A protein surface that mixes hydrophobic side chains, exposed backbone and charged loops poses a chemical problem: a binder has to cover the nonpolar parts without leaving polar groups buried and unpaired. The site studied here, on a eukaryotic bis(5'-adenosyl)-triphosphatase, was such a surface, and the binder was a 115-residue nanobody.

Target sequence: MSAKTNNDKQILFGRFKISPSQIFHKSTHSFSMVNLRPIVLGHVLVVSNRVVPLMSDLEGDEYDDLWRTVRTVQKVLKQQYNCDSFNVAVQDGDGAGQSVPHVHVHILPRYQGDLERNDDIYDALESWAPRDEMATKKPKLEVPDDSKRRDRTVEEMAEEASVYQSILESQSA

Starting nanobody: QLQLVESGGGLVQAGGSMRLSCAASRNVQPYLMGWHRQAPGKQRELVAKIVGASTSYADSVKGRFTISRDNTKNTVYLQMNSLKVEDTAVYYCAAYGYFEGEEYWGQGTQVTVSS

In silico complex, binder last:
């Protein structure tokens, strides 16, 4: 099939049609794309083929394929950029800042000292959108400094863990 | 907040070589780094860029110019070989960051190629 014919199946990121030239990798259940509006140099996405909003909506093989693809893409970016580290982030759902209701994993190459304030990356992720017309400025959440939060007691942590253990036990076959 | 300072310009005979340096005030790995030039009466043009492991060049300088980077010194270089009179220009180092659309420029260094 010629690259110039328009018989190709359209790849969607949410409701947006994604040009084949923006896609650099496809796996069985995922595709990987560059960004129109990258936060940092080399900021890419790994996106589930199926348009669903939550990772818990993925089937097991889709979930596994997504994360194997993330690791593959990290190796490509390490070779290209020789970066020190990555942010690998998912805003899973609208309440977590997901701007497109479609499972996607952000991969951002990082370097020691690349931002004056390391935490600015999280604000940028929360406000990120694939297109300008979707960009929203959400109020910055004022979160207390970690030094001001009290540690929980062993008993408090155990009580919470036991609730989750009970739910998991009720789900086991 | 990123400062760029070019050096290494001057007068050189046609056919000669020259290396320009761009010293940065901090790590330049997060940036697309480029060398631009502006000849008198001409528009500024990109001559070379380096993005991660990738380099690219304007057609007019391919095979003669090489951009490189030494991250331990926060320095970007432009090695210019087989210089021609038409390479005479002020050469500028630029850094393009995607975070908040950052763009930084050096003051420029004059390169004059005599015949």
């Amino acid at each position: 099939m010629s690259a110039k014919t328009n018989n190709d199946k359209q790849i969607l990121f949410g409701r947006f049609k994604i040009s084949p030239s923006q896609i650099f990798h496809k796996s069985t259940h995922s595709f990987s794309m560059v960004n129109l509006r990258p936060i940092v140099l080399g900021h890419v996405l790994v996106v589930s083929n199926r348009v669903v909003p939550l990772m818990s909506d993925l089937e097991g093989d889709e979930y596994d394929d997504l994360w194997r693809t993330v690791r593959t893409v990290q190796k490509v970016l390490k070779q290209q950029y020789n970066c020190d580290s990555f942010n690998v982030a998912v805003q899973d759902g609208d309440g977590a800042g997901q701007s497109v209701p479609h499972v996607h994993v952000h991969i951002l190459p990082r370097y020691q000292g690349d931002l004056e304030r390391n935490d600015d990356i999280y604000d940028a992720l929360e406000s990120w959108a694939p297109r300008d017309e979707m960009a929203t400025k959400k109020p910055k959440l004022e979160v207390p400094d970690d030094s001001k939060r009290r540690d929980r007691t062993v008993e408090e942590m155990a009580e919470e863990a036991s609730v989750y253990q009970s739910i998991l036990e009720s789900q086991s076959a | 907040q990123l400062q760029l300072v070019e050096s290494g310009g001057g007068l050189v005979q046609a056919g000669g070589s020259m290396r320009l340096s761009c010293a940065a005030s901090r790590n330049v790995q997060p940036y697309l780094m480029g060398w631009h030039r502006q000849a008198p009466g001409k528009q500024r043009e990109l001559v070379a860029k380096i993005v991660g492991a990738s380099t690219s060049y304007a057609d007019s300088v391919k095979g003669r110019f090489t951009i490189s980077r030494d991250n331990t010194k926060n320095t970007v270089y432009l090695q210019m070989n087989s210089l021609k009179v038409e390479d005479t220009a002020v050469y500028y180092c630029a850094a393009y960051g995607y975070f908040e659309g950052e763009e930084y420029w050096g003051q420029g260094t004059q390169v004059t190629v005599s015949s």

All structures and outcomes came from computational prediction and assessment of the interface, and none was measured. Residues were numbered sequentially along each chain, without an antibody numbering scheme.

The starting nanobody used all three binding loops. In CDR1, Gln29 and Pro30 rested against target Tyr111. In CDR2, Val51, Ala53 and Ser54 were hydrogen-bonded to the target's helical Gln80. In CDR3, Tyr98 and Phe99 covered a hydrophobic target loop running from Pro38 to Leu41.

## Variant 1: N27S/Y31V

Both substitutions lay in CDR1, where Asn27 grazed target Tyr111 and Gln112, and Tyr31 lightly touched target Leu41. The calculation strongly disfavored the pair, and the starting design was kept. The variant could not be placed reliably on the target. Such faint original contacts did not explain so large a loss.

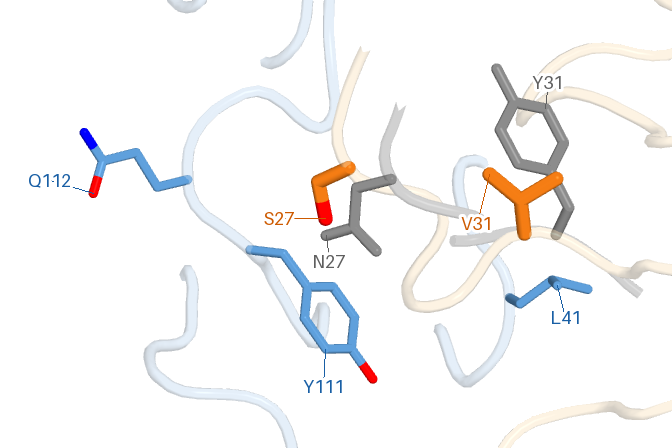
N27S/Y31V near target Leu41, Tyr111 and Gln112, with old side chains in gray, new ones in orange and target residues in blue. Throughout, dashed lines are the polar contacts of just the one model drawn; the text goes by what most predictions agree on, which may be fewer bonds.

## Variant 2: P30S/S54G

Binder Pro30 lay against target Tyr111 and Asp114, while Ser54 hydrogen-bonded to target Gln80. Replacing both was predicted to weaken binding greatly, and the pair was dropped. No dependable binding geometry emerged. Loss of the Ser54 hydroxyl was a plausible cause, although it could not be separated from the proline substitution.

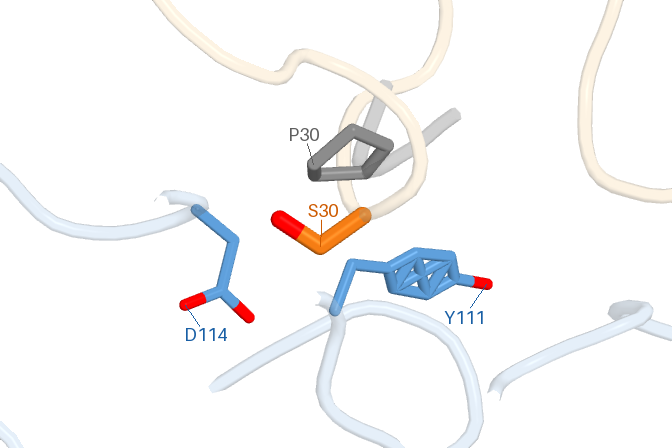
P30S beside target Tyr111 and Asp114.

## Variant 3: A53L/F99Y

This variant enlarged Ala53, which touched target Gln80 and shared a backbone hydrogen bond with it. It also added a hydroxyl to Phe99, which paired with the backbone of target Ile39 and contacted Ile39, Leu115 and Asp120. By the model, it was less likely to bind and was set aside. Its placement was uncertain, so crowding at either position remained only a possibility.

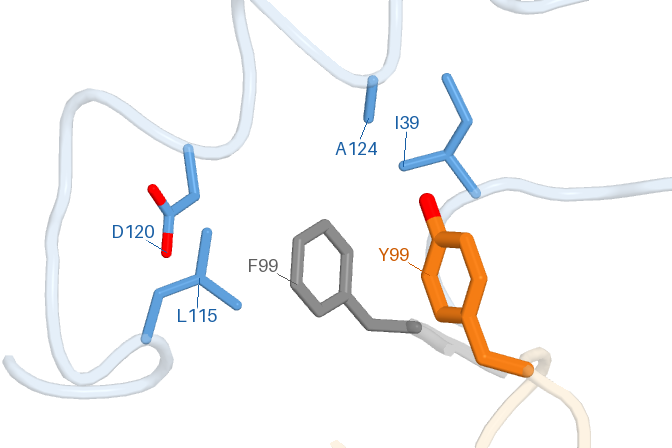
F99Y, with the variant laid onto the earlier design's pose, among target Ile39, Leu115, Asp120 and Ala124.

## Variant 4: Q29V/A53V

Valine replaced both Gln29, which leaned on target Tyr111, and Ala53, the backbone partner of target Gln80. The modelled interaction became much weaker, and neither substitution was kept. No trustworthy complex was obtained. Valine branches close to the backbone and has no polar side-chain group, which may have suited one or both positions poorly.

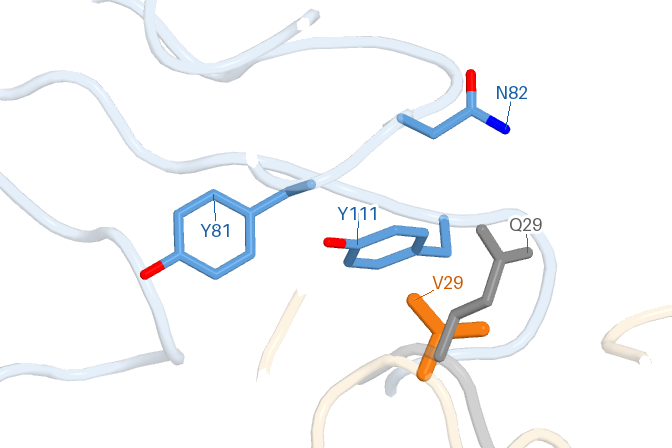
Q29V near target Tyr81, Asn82 and Tyr111.

## Variant 5: R26W/Y31T

In CDR1, Arg26 made marginal contact with target Asp114, as Tyr31 did with target Leu41. Their replacement was strongly disfavored by the calculation and was discarded. The binding orientation was again unresolved. Both variants lacking Tyr31 had fared badly, suggesting that its ring supported the loop's shape, but each carried a second substitution.

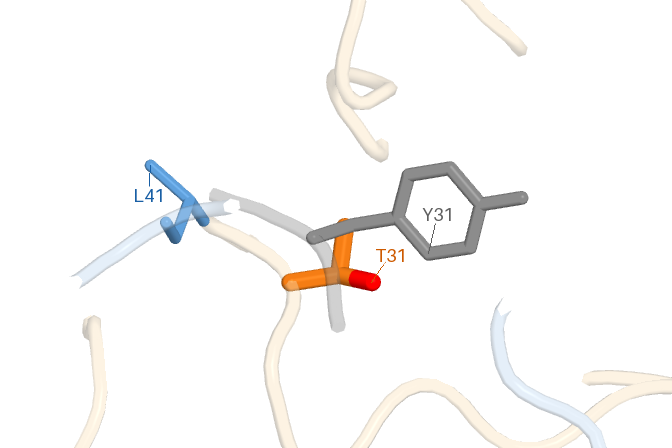
Y31T beside target Leu41.

## Variant 6: V51T/A53T

Threonine was placed at two CDR2 positions whose backbones hydrogen-bonded to target Gln80. Val51 also sat against target Leu41. The pair was predicted to weaken binding, leaving the starting nanobody as the best design so far. The new contacts could not be assigned with confidence. A hydroxyl next to a leucine may have lost water without gaining a partner, though Thr53 could also have contributed.

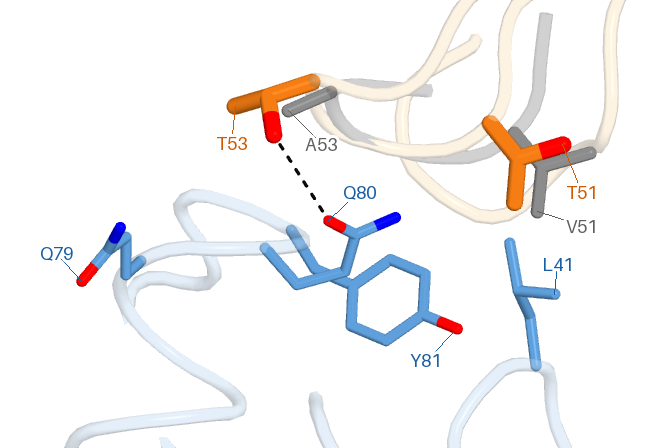
V51T/A53T with target Leu41, Gln79, Gln80 and Tyr81.

## Variant 7: V51I/A53Q

The same two residues, Val51 against target Leu41 and Ala53 against target Gln80, received longer side chains. The calculation favored this variant, and it became the best design so far.

Ile51 kept the Leu41 contact and also reached target Tyr81, while the Gln53 side chain hydrogen-bonded to the backbone of target Gln79. Both backbone bonds to Gln80 survived. The gain probably came from extra nonpolar contact, the new amide bond or both.

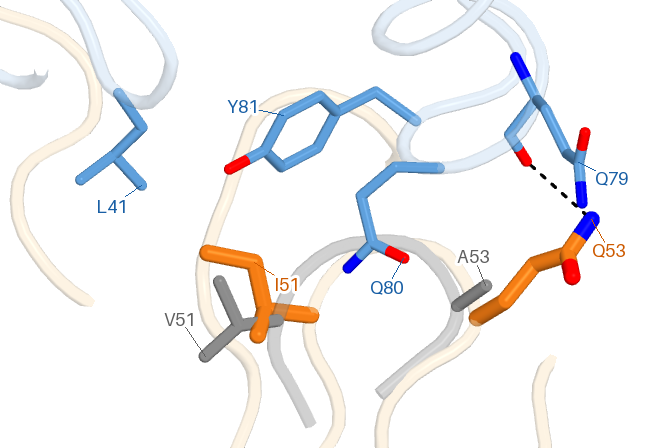
V51I/A53Q with target Leu41, Gln79, Gln80 and Tyr81.

## Variant 8: L32R/Y98H

Leu32 in CDR1 only brushed target Leu41. Tyr98 in CDR3 now contacted target Val40, Leu41, Tyr111 and Asp114, with hydrogen bonds to Asp114 and the backbones of Leu41 and Pro109. With both replaced, the modelled interaction became weaker, and the variant was dropped.

His98 lay along target Ile39, Val40 and Leu41 and bonded to the backbone there, but lacked the links to Pro109, Tyr111 and Asp114. Binder Phe99 also lost its packing against target Ile39 and Asp120, while Arg32 remained peripheral. The smaller, more polar ring may have unsettled CDR3, although the added positive charge could also have mattered.

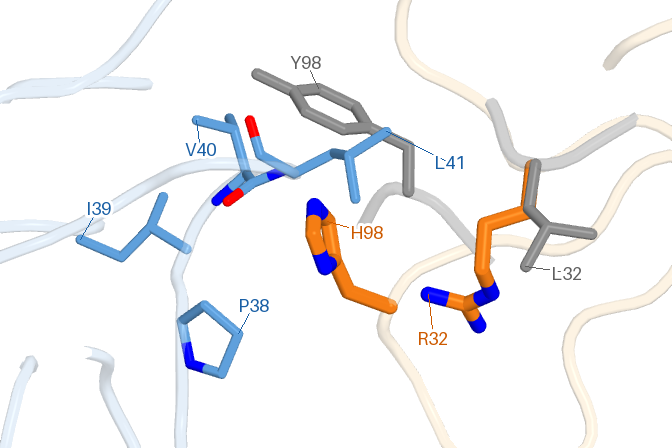
L32R/Y98H, with the old binder laid onto the new pose, beside target Pro38, Ile39, Val40 and Leu41.

## Variant 9: G52A/S54G

In CDR2, Gly52 skimmed target Gln80 and Tyr81, and Ser54 hydrogen-bonded to Gln80. By the model, the variant was far less likely to bind, and it was not retained. It had no well-defined position on the target. This second large loss involving S54G pointed to a role for the hydroxyl, but a methyl group at position 52 might also have strained the turn.

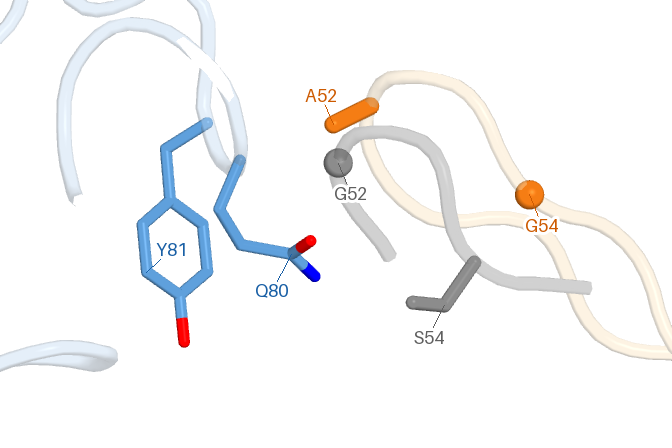
G52A/S54G beside target Gln80 and Tyr81.

## Variant 10: G101Q

A single substitution gave a side chain to Gly101, a CDR3 residue with no consistent target contact. It was predicted to weaken binding, so glycine stayed. Gln101 found no stable partner in this design either, and the contacts therefore did not explain the loss.

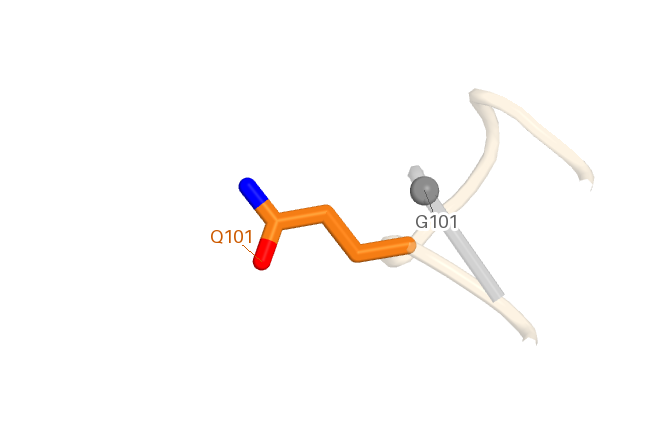
G101Q, with no target residue close enough to be drawn.

## Variant 11: P30G/E102R

Pro30, which rested on target Tyr111, became glycine, and the charge was reversed at Glu102, a CDR3 residue without a persistent target contact. The modelled interaction grew stronger, and both substitutions were carried forward.

Gly30 only grazed target Leu41 and Tyr111, and Arg102 remained unengaged, so direct contacts did not account for the gain. Altered loop shape or longer-range electrostatics were possible causes, and neither substitution could be credited alone.

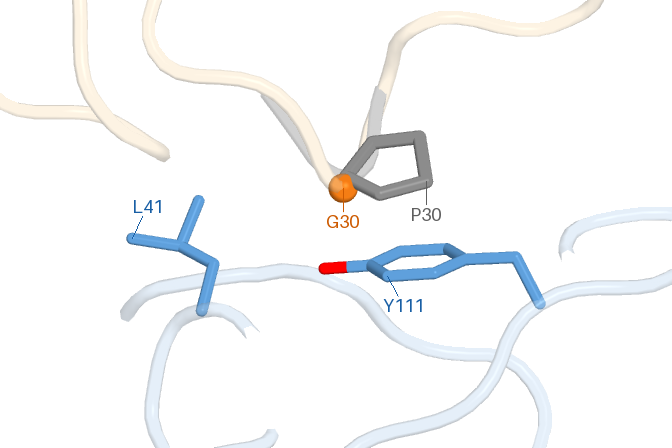
P30G, with the old binder laid onto the new pose, near target Leu41 and Tyr111.

## Variant 12: I51V/F99Y

Ile51, in contact with target Leu41 and Gln80, reverted to valine. Tyrosine replaced Phe99, which was nestled among target Ile39, Leu115, Asp120 and Pro144. The calculation disfavored the pair, and it was set aside.

Val51 made the same contacts as isoleucine. Tyr99 kept the backbone bond to Ile39 but packed only against Leu115, making position 99 the likelier source of the loss.

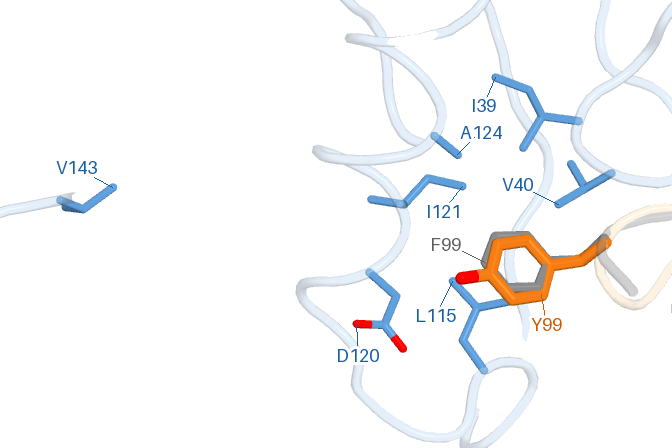
F99Y among target Ile39, Val40, Leu115, Asp120, Ile121, Ala124 and Val143.

## Variant 13: Q29M/F99Y

The same substitution at Phe99 was combined with methionine in place of Gln29, which lay against target Tyr111. Predicted binding weakened greatly, and the best design so far was unchanged.

Met29 touched target Asn82 as well as Tyr111, while Tyr99 again lost its packing against target Ile39, Asp120 and Pro144. The added methionine contact did not compensate, perhaps because this position was better served by a polar amide.

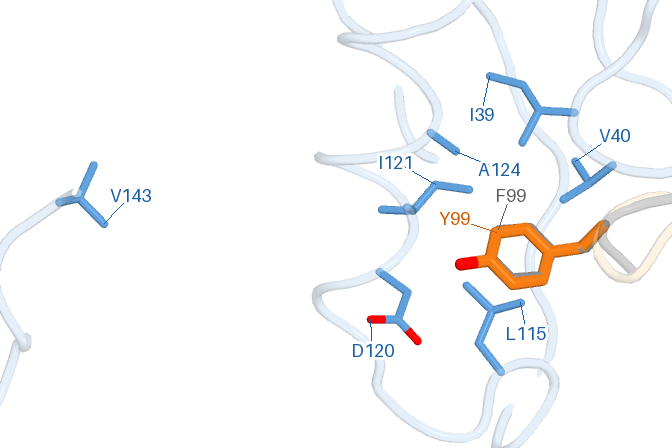
F99Y of the Q29M/F99Y variant, with target Ile39, Leu115, Asp120 and their neighbors.

## Variant 14: F99Y

Here only Phe99 was changed, adding a hydroxyl to the ring that contacted target Ile39, Leu115, Asp120 and Pro144. By the model, the variant was less likely to bind, and phenylalanine was retained.

Once more, only the backbone bond to Ile39 and the packing against Leu115 remained. The largely nonpolar surroundings probably accommodated the hydroxyl poorly. Because this loss was smaller than that of Q29M/F99Y, Q29M appeared to carry a cost of its own, at least alongside Tyr99.

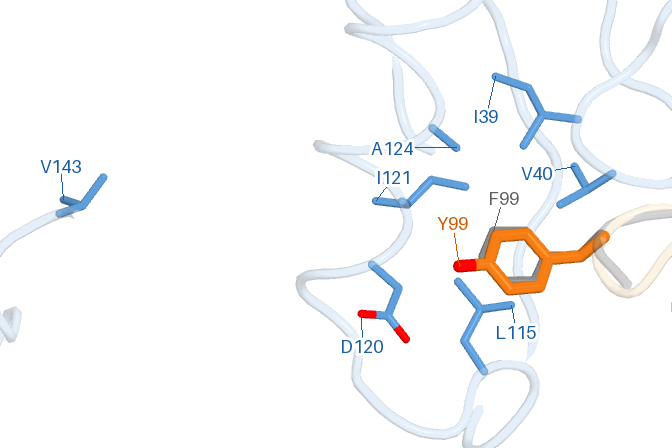
F99Y alone, surrounded by target Ile39, Val40, Leu115, Asp120, Ile121, Ala124 and Val143.

## Variant 15: L32E

Leu32 in CDR1, which by now had no regular contact with the target, became glutamate. The substitution was predicted to strengthen binding and joined the best design so far.

Glu32 touched target Leu41 only lightly, but the backbone of binder Tyr98 gained a hydrogen bond to target Arg149. The benefit therefore seemed indirect. A negative charge may have complemented the target's basic stretch of Lys148, Arg149, Arg150 and Arg152, although no salt bridge from Glu32 was seen.

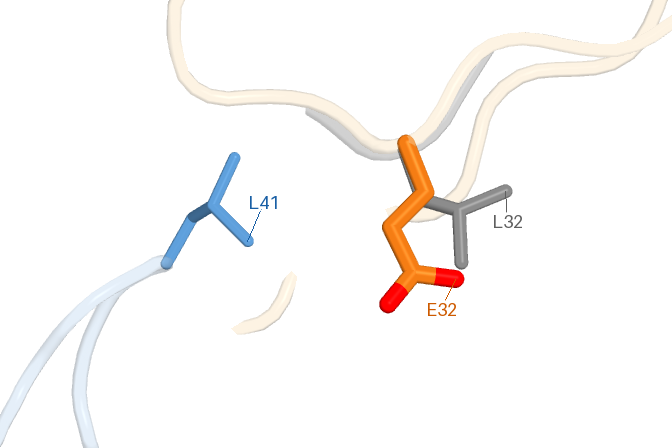
L32E beside target Leu41.

## Variant 16: G30P/G101Q

Gly30, in faint contact with target Leu41 and Tyr111, returned to proline. Gly101, which now brushed target Lys148, became glutamine. The calculation favored the pair, and both were kept.

Pro30 settled against Tyr111 again, and Gln101 lay along target Arg149 and hydrogen-bonded to its backbone. Binder Gln29 gained a bond to the backbone of target Tyr81, while the Phe99 backbone lost one to Arg149. This design differed from variant 10, where Gln101 had no partner, only by L32E/E102R. Those charge changes may have brought Arg149 within reach, but the gain could not be divided between proline and glutamine.

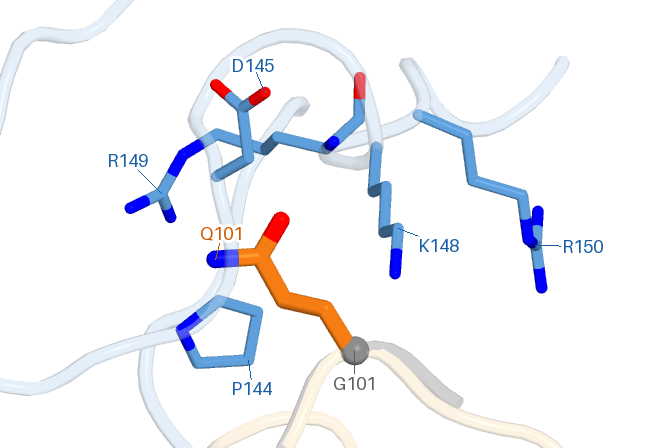
G101Q near target Pro144, Asp145, Lys148, Arg149 and Arg150.

## The resulting design

Variant 16 was the best design overall. It carried L32E/V51I/A53Q/G101Q/E102R and was strongly favored over the starting nanobody by the calculation, with a confidently predicted interface.

Final sequence: QLQLVESGGGLVQAGGSMRLSCAASRNVQPYEMGWHRQAPGKQRELVAKIIGQSTSYADSVKGRFTISRDNTKNTVYLQMNSLKVEDTAVYYCAAYGYFEQREYWGQGTQVTVSS

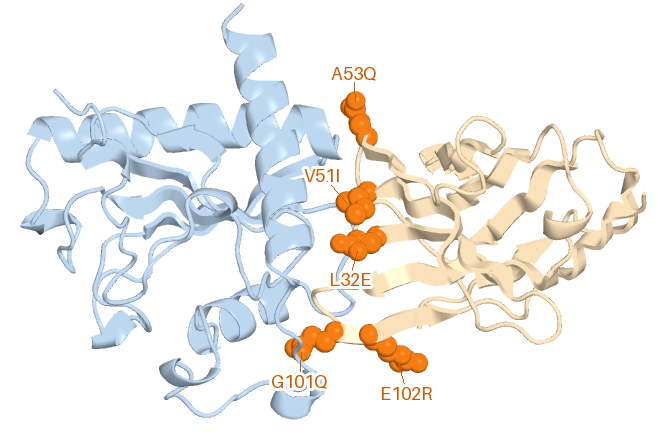
The whole final complex, with the target in pale blue, the binder in pale orange and side chains that differ from the start as orange spheres.

## What the predictions favored

The predictions favored an aromatic center in CDR3, with binder Tyr98 covering target Pro38, Val40, Leu41 and Arg152. Binder Phe99 paired with the backbone of target Ile39 and contacted Ile39, Val40, Leu115 and Val143. Nonpolar side chains extended this patch, with binder Ile51 on target Leu41 and binder Pro30 on target Tyr111, although glycine was also tolerated at position 30.

Around that center, the favored design used polar side chains that mostly reached the target's backbone. Binder Arg26 bonded to target Gly113 and Asp114, Gln29 to target Tyr81 and Asn82, Gln53 to target Gln79, and Gln101 to target Arg149. Binder Ser54 and the CDR2 backbone held target Gln80. Glutamate at position 32 was the only substitution favored in isolation, whereas Gln101 depended on its context and Arg102 was never tested alone.

The clearest substitution to avoid was tyrosine at position 99. The predictions also disfavored pairs that removed binder Tyr31 or Ser54, made position 29 hydrophobic, placed histidine at 98, or put leucine, valine or threonine at 53. These warnings were less certain, because each change was accompanied by another.